Fitting a minibinder to a bacterial globin

This site on a bacterial globin poses a problem of mixed chemistry. A loop crowded with lysine and arginine lies beside leucines and aromatic rings, so a partner must accommodate both positive charge and greasy surface. The binder has 65 residues, with three helices and a long loop between the second and third. Every structure and outcome here is a computed view of the interface, and none comes from a laboratory measurement.

Target sequence: MTKEHVSDMVMDLYQKFPEVKTYFNFVFNPNEHKLMEQARLKVANEYFPLKRKRPKARRSVAQNYIKHFKNLGVKEELICEFMWYNLGLMHTFLEAKPQGLAFFKSFLSSYKQALQFVNYHQLLPLYKAPIIEIYEASKNWPNAYDFEQSLSLIDDI

Starting binder: QKRKRTPDDDELEAAILAGFTPEETYLWRQAVADDDDAYDGYADFEWGPDNRELRKAALRRAFGR

Each round makes substitutions in the incumbent, the best binder so far, and is judged against it.

Q: Should E46D+A62L be considered a downgrade from the starting design?

A: Yes, a large predicted downgrade. The binder's loop residue E46 forms a salt bridge with target R54, while A62 in helix 3 nestles against target R40, L41 and Y85. The variant cannot be placed reliably. Aspartate may be too short or leucine too bulky, but the pairing hides which matters.

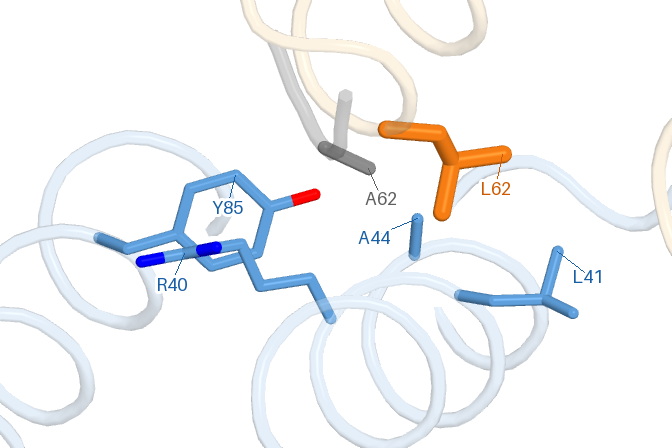
A62L near target R40, L41, A44 and Y85, with the old side chain gray, the new one orange and target residues blue. In every panel, a dashed line is a polar contact in that particular model; some don't hold up in repeat predictions, and the text doesn't count them.

Q: How does E13K+A62V stack up against the incumbent?

A: Far behind it in predicted binding, with no dependable complex. Binder E13, in helix 1, lies against target L50 and K51, where lysine would bring like charges together. Valine again enlarges binder position 62, suggesting limited room there, though neither enlargement is tested alone.

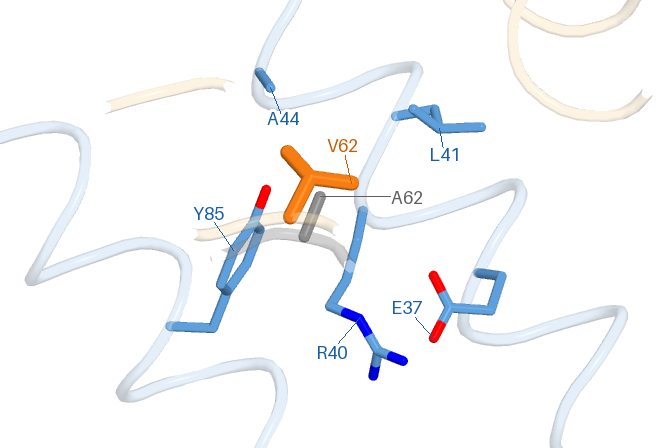
A62V beside target R40, L41, A44 and Y85.

Q: True or false: W28M+D35Q binds less tightly than the incumbent.

A: True, it is predicted to bind less tightly. The binder's W28, in helix 2, covers target L41, N45 and L50, whereas methionine only grazes the leucines. In the binder loop, Q35 keeps the hydrogen bond to target N45 and adds one to the K42 backbone, but loses aspartate's salt bridge with R52. Reduced nonpolar coverage and lost charge pairing are both plausible costs.

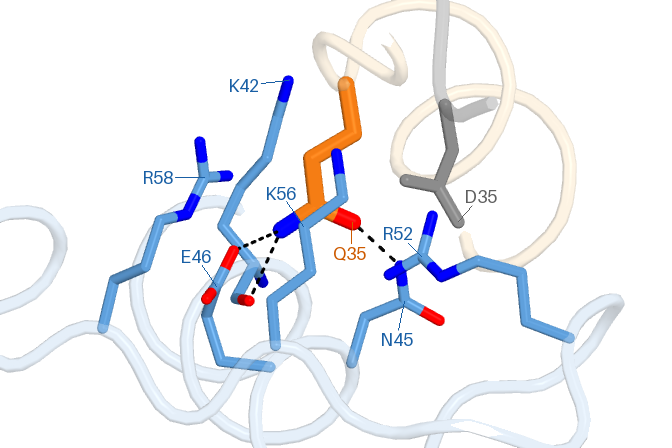
D35Q among target K42, N45, R52 and K56.

Q: Is L27K+F45L an improvement or a regression?

A: Neither; it is predicted to perform on par. Binder L27 in helix 2 hardly reaches the target, but lysine forms a salt bridge with target E37. In the binder loop, position 45 leaves target P55, F93 and K97 for K53 and R54. A gain may offset a loss. The starting design remains the incumbent.

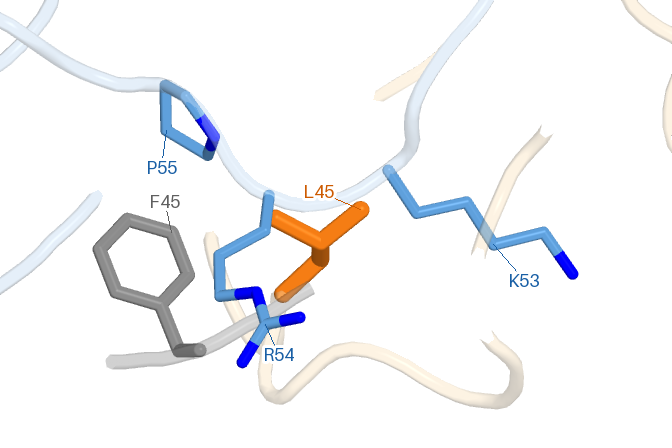
F45L near target K53, R54 and P55, with the old binder laid onto the new pose.

Q: How does E13M+Q30E affect the binder?

A: It is predicted to outperform the incumbent, and both substitutions carry forward. Binder M13 touches target L50 and K51 just as glutamate does, but its uncharged chain may suit the leucine and the lysine's hydrocarbon stem better. Binder position 30, in helix 2, makes no lasting contact either way, although added negative charge could favor this basic site. Neither substitution can take sole credit.

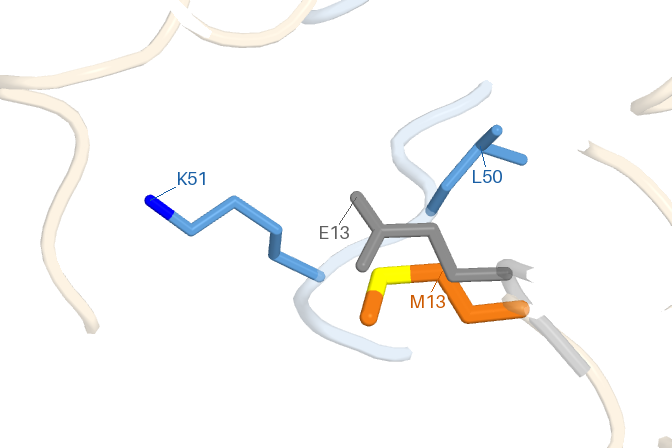
E13M beside target L50 and K51.

Q: Is A31Q+E46W beneficial, detrimental or neutral?

A: Strongly detrimental in the prediction, which finds no convincing arrangement. Binder A31 in helix 2 sits against target L41, with its backbone hydrogen-bonded to K42, so glutamine may crowd a close approach. Tryptophan at binder position 46 puts a large neutral ring where an acid lies along target K53 and R54.

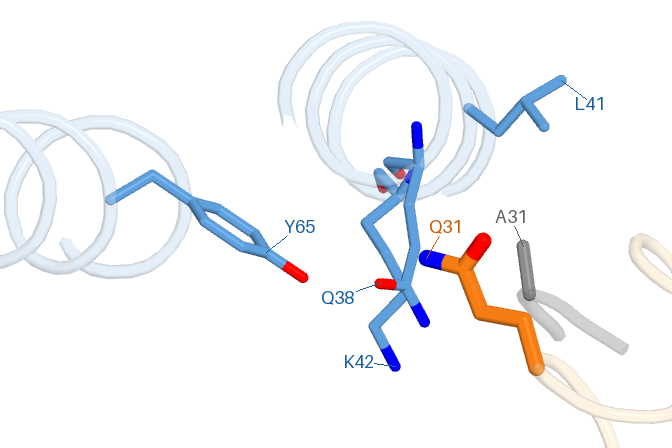
A31Q near target Q38, L41 and K42, with the variant laid onto the earlier design's pose.

Q: Does L27E+A58L count as a downgrade?

A: Yes, a steep predicted downgrade, leaving the binding geometry uncertain. Glutamate at binder position 27 could repel nearby target E37. Binder A58 in helix 3 rests on target F48, and leucine may need more space than that contact allows.

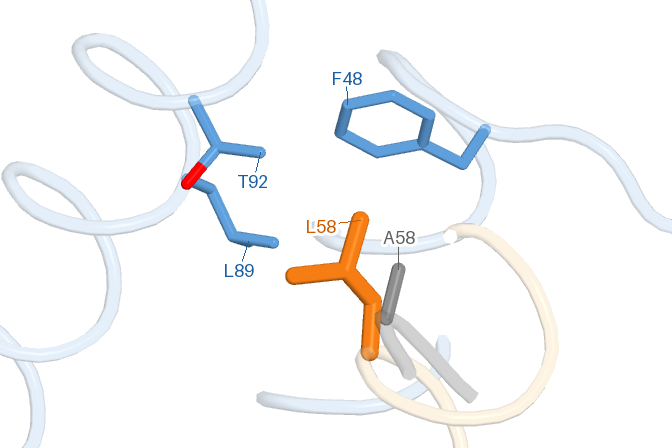
A58L near target F48, L89 and T92.

Q: Where does E23L+A43I stand against the incumbent?

A: Far behind it, as modelled. Binder position 23, in helix 2, stays clear of the target before and after. In the binder loop, isoleucine extends the contact of position 43 from target P55 to K56, A57 and F93. Meanwhile, binder D40 loses its salt bridges to target K56 and R58, and binder Y42 loses its backbone hydrogen bond to K56. These mixed changes do not settle the cause.

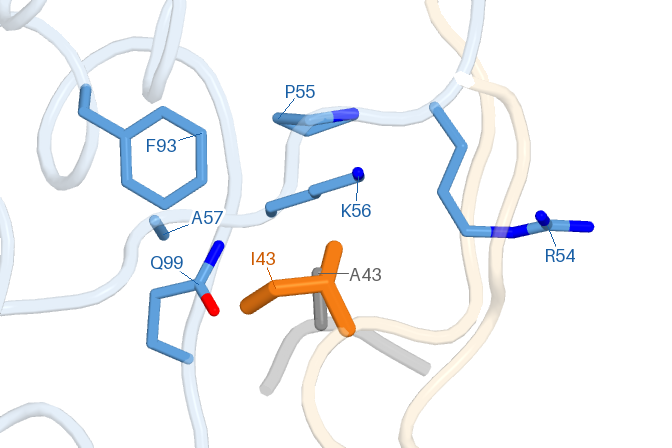
A43I among target P55, K56, A57 and F93.

Q: True or false: D40S+L59F weakens binding.

A: True, and the predicted weakening is large. Serine at binder loop position 40 gives up the salt bridges to target K56 and R58, and nearby loop contacts also disappear. In helix 3, binder F59 reaches target L41, A44, N45, F48 and L50, a patch that leucine scarcely meets. The ring may be wedging the partners into a poorer fit, or the loop's losses may outweigh it.

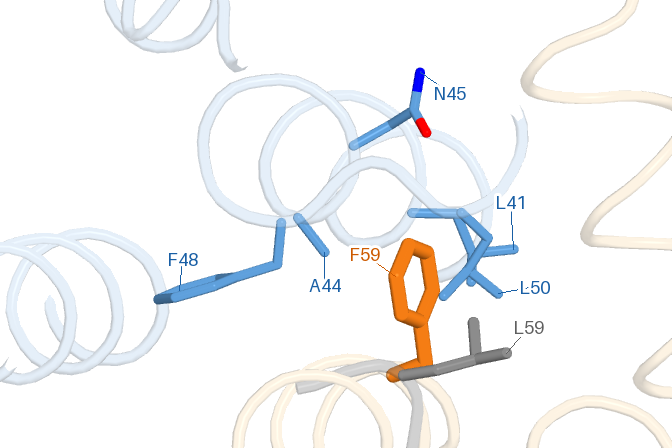
L59F against target L41, A44, N45, F48 and L50.

Q: Does L27V+F45V improve on the incumbent or regress from it?

A: It is a major predicted regression, without a trustworthy placement. Binder L27 has little contact to lose, but binder F45 lies against target P55, F93 and K97. Short, branched valine may fail to span that surface. Leucine is tolerated there alongside L27K, so an aromatic ring does not appear indispensable.

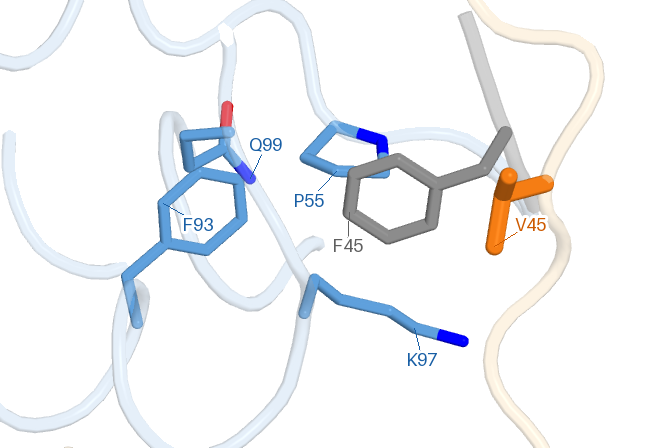
F45V near target P55, F93 and K97.

Q: What effect does L17S+R55N have?

A: It is expected to underperform the incumbent badly, and no clear complex emerges. Binder L17 in helix 1 helps cover target L50. Binder R55 in helix 3 lies along target F48 and hydrogen-bonds to the backbone of P49 and R52. Serine offers less nonpolar surface, and asparagine probably lacks arginine's reach.

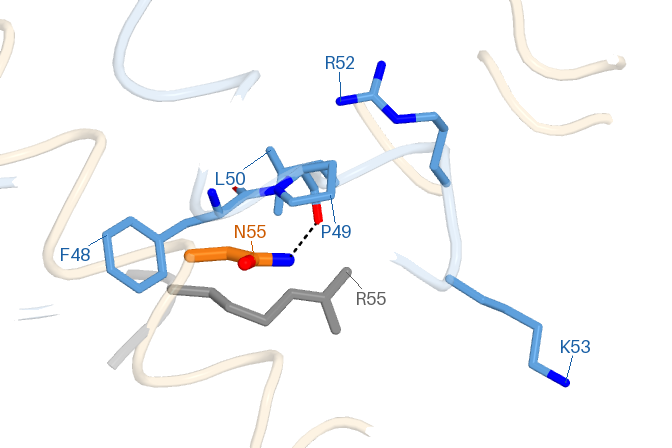
R55N near target F48, P49, L50 and R52.

Q: Which label fits A38S+A43I: beneficial, detrimental or neutral?

A: Beneficial in the prediction, and both loop substitutions join the incumbent. Binder A38 bonds to target K56 through its backbone, while serine offers a side-chain hydrogen bond. Binder I43 again spreads across target P55, K56, A57 and F93, plausibly filling nonpolar space.

The binder's D40 salt bridges and Y42 backbone bond vanish here too, so their loss alone cannot explain the E23L+A43I result. The partner substitution evidently matters: S38 may compensate at target K56, L23 may be harmful, or both.

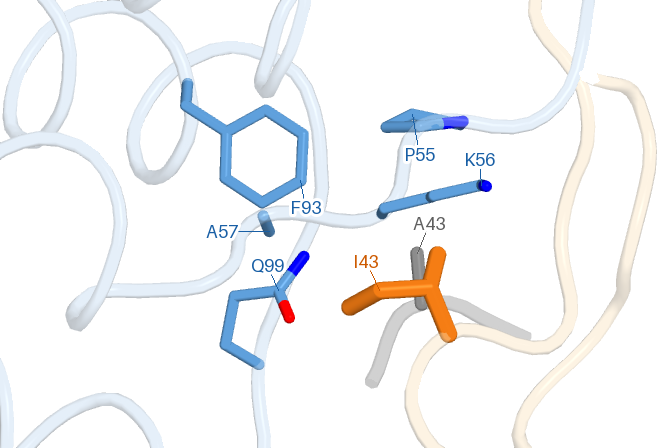
A43I beside target P55, K56, A57 and F93.

Q: Is Y39E+F63L a step down from the incumbent?

A: Yes, a long step down in predicted binding, with no credible docking. The binder's loop residue Y39 lies against target R54, and F63 in helix 3 meets target E37 and L41. Glutamate could pair with arginine in principle, but both substitutions remove broad rings that may be needed for coverage.

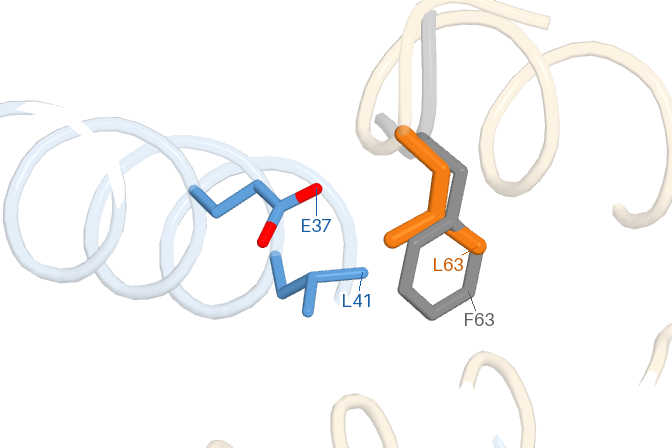
F63L near target E37 and L41.

Q: How does R3Y+G41S compare with the incumbent?

A: It trails far behind in the prediction. Neither original residue holds a contact, yet binder Y3, near the N-terminus, now meets target R52 and K53, and S41 in the long loop bonds to the target K56 backbone. However, binder S38 loses its hydrogen bond to K56, and binder Y42 leaves target A57. Replacing flexible glycine may distort the loop.

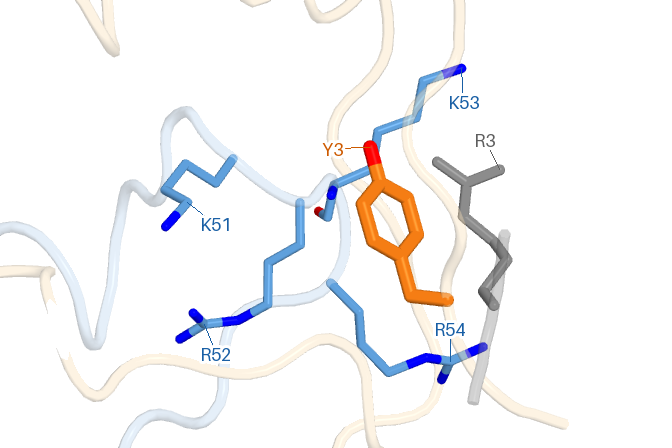
R3Y near target K51, R52, K53 and R54.

Q: True or false: L27R+A58K binds more weakly than the incumbent.

A: True, much more weakly by prediction, and its position on the target is unresolved. Arginine at binder position 27 might pair with target E37, as lysine does. That makes binder K58 the likelier culprit, since it brings length and charge to alanine's close contact with target F48, but this remains an inference.

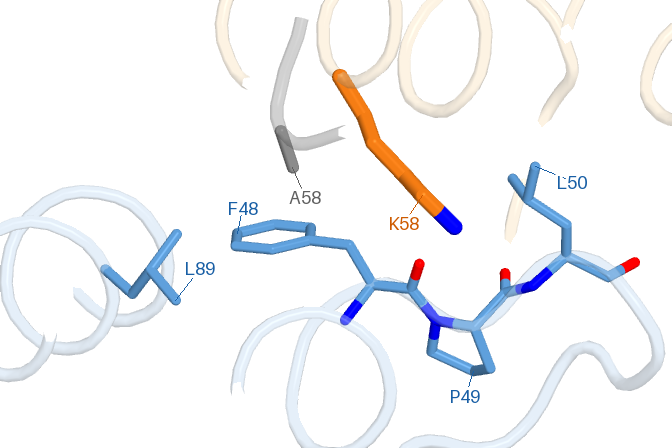
A58K near target F48, P49, L50 and L89, with the variant laid onto the earlier design's pose.

Q: Is R3Y+R61K an advance or a regression?

A: A large predicted regression. This time binder Y3 finds no stable contact. Binder R61 in helix 3 lies across target Y85 and G88, whereas lysine trades those contacts for a hydrogen bond to target T92. The charge is preserved, so arginine's flat tip may be what suits this surface.

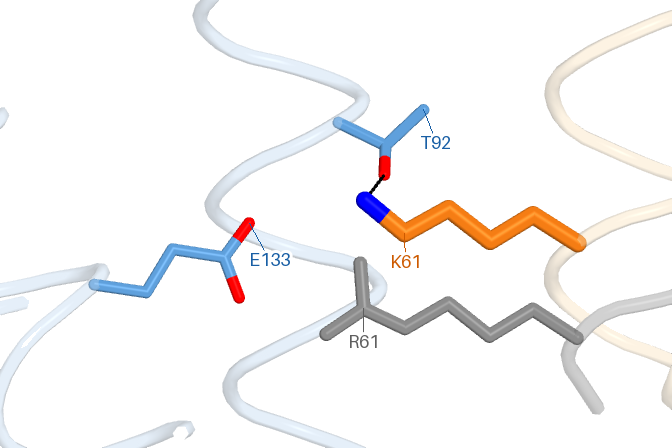
R61K near target T92 and E133, with the old binder laid onto the new pose.

Q: How does the binder fare with L27A+R61K?

A: It is expected to underperform the incumbent. Binder A27, like leucine, only brushes target E37 and L41. Binder K61 retains target Y85 but misses G88, while binder M13 slips off target L50 and K51 and binder D9 loses its salt bridge to target K53. A second setback with lysine supports keeping arginine, without isolating its effect.

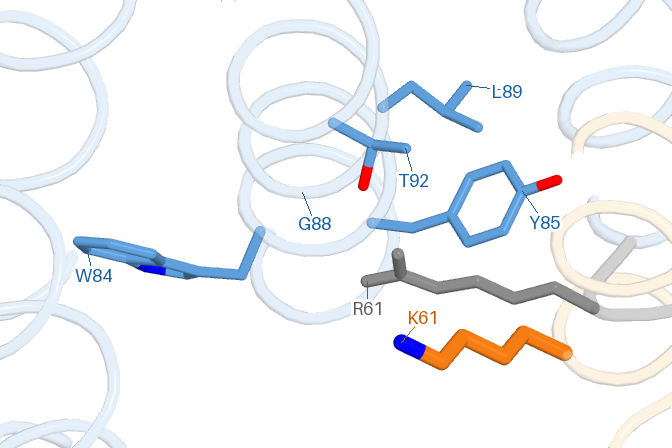
R61K near target Y85, G88 and T92.

Q: Would R3Y+D8E be labelled beneficial, detrimental or neutral?

A: Detrimental, as computed. Binder Y3 now touches and hydrogen-bonds to target R54, while position 8 in helix 1 remains out of contact. Binder R55 loses its bond to the target R52 backbone, but the contacts offer little explanation. Tyrosine finds no consistent partner across the variants that carry it.

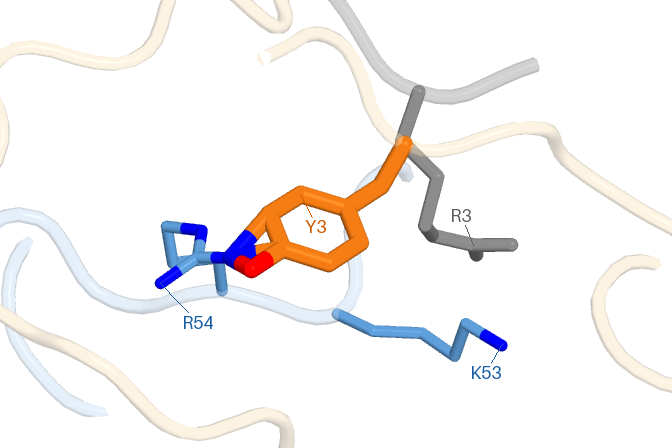
R3Y beside target K53 and R54.

The best design overall carries E13M+Q30E+A38S+A43I. It is predicted to bind far better than the start, with a confidently modelled interface.

Final binder: QKRKRTPDDDELMAAILAGFTPEETYLWREAVADDDDSYDGYIDFEWGPDNRELRKAALRRAFGR

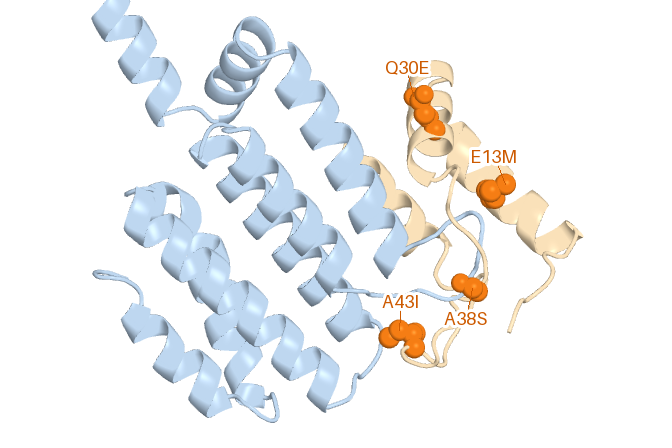
The final complex, with the target pale blue, the binder pale orange and side chains that differ from the start shown as orange spheres.

Because substitutions come in pairs, preferences at single positions are tentative. The predictions favor nonpolar coverage of target L41 and L50, supplied by binder M13, I16, L17, W28 and F63. They also favor substantial hydrophobic side chains around target P55 and F93, supplied by binder I43, F45 and W47. W47 also meets target F48 and pairs backbones with target K53.

Along the target's basic stretch, the favored binder places acids D9, D34, D35, D36 and E46 opposite target K53, K42, R52, K56 and R54, respectively. Binder S38 adds a hydrogen bond to target K56, and binder Y39 lays a ring against target R54. Long arginines at binder positions 55 and 61 reach the target's loop backbone and Y85.

The predictions favor keeping binder positions 31, 58 and 62 as alanine and position 41 as glycine. They discourage crowding those spots, shortening the side chains that span the interface, or assuming that a new contact or a matching charge guarantees a better fit.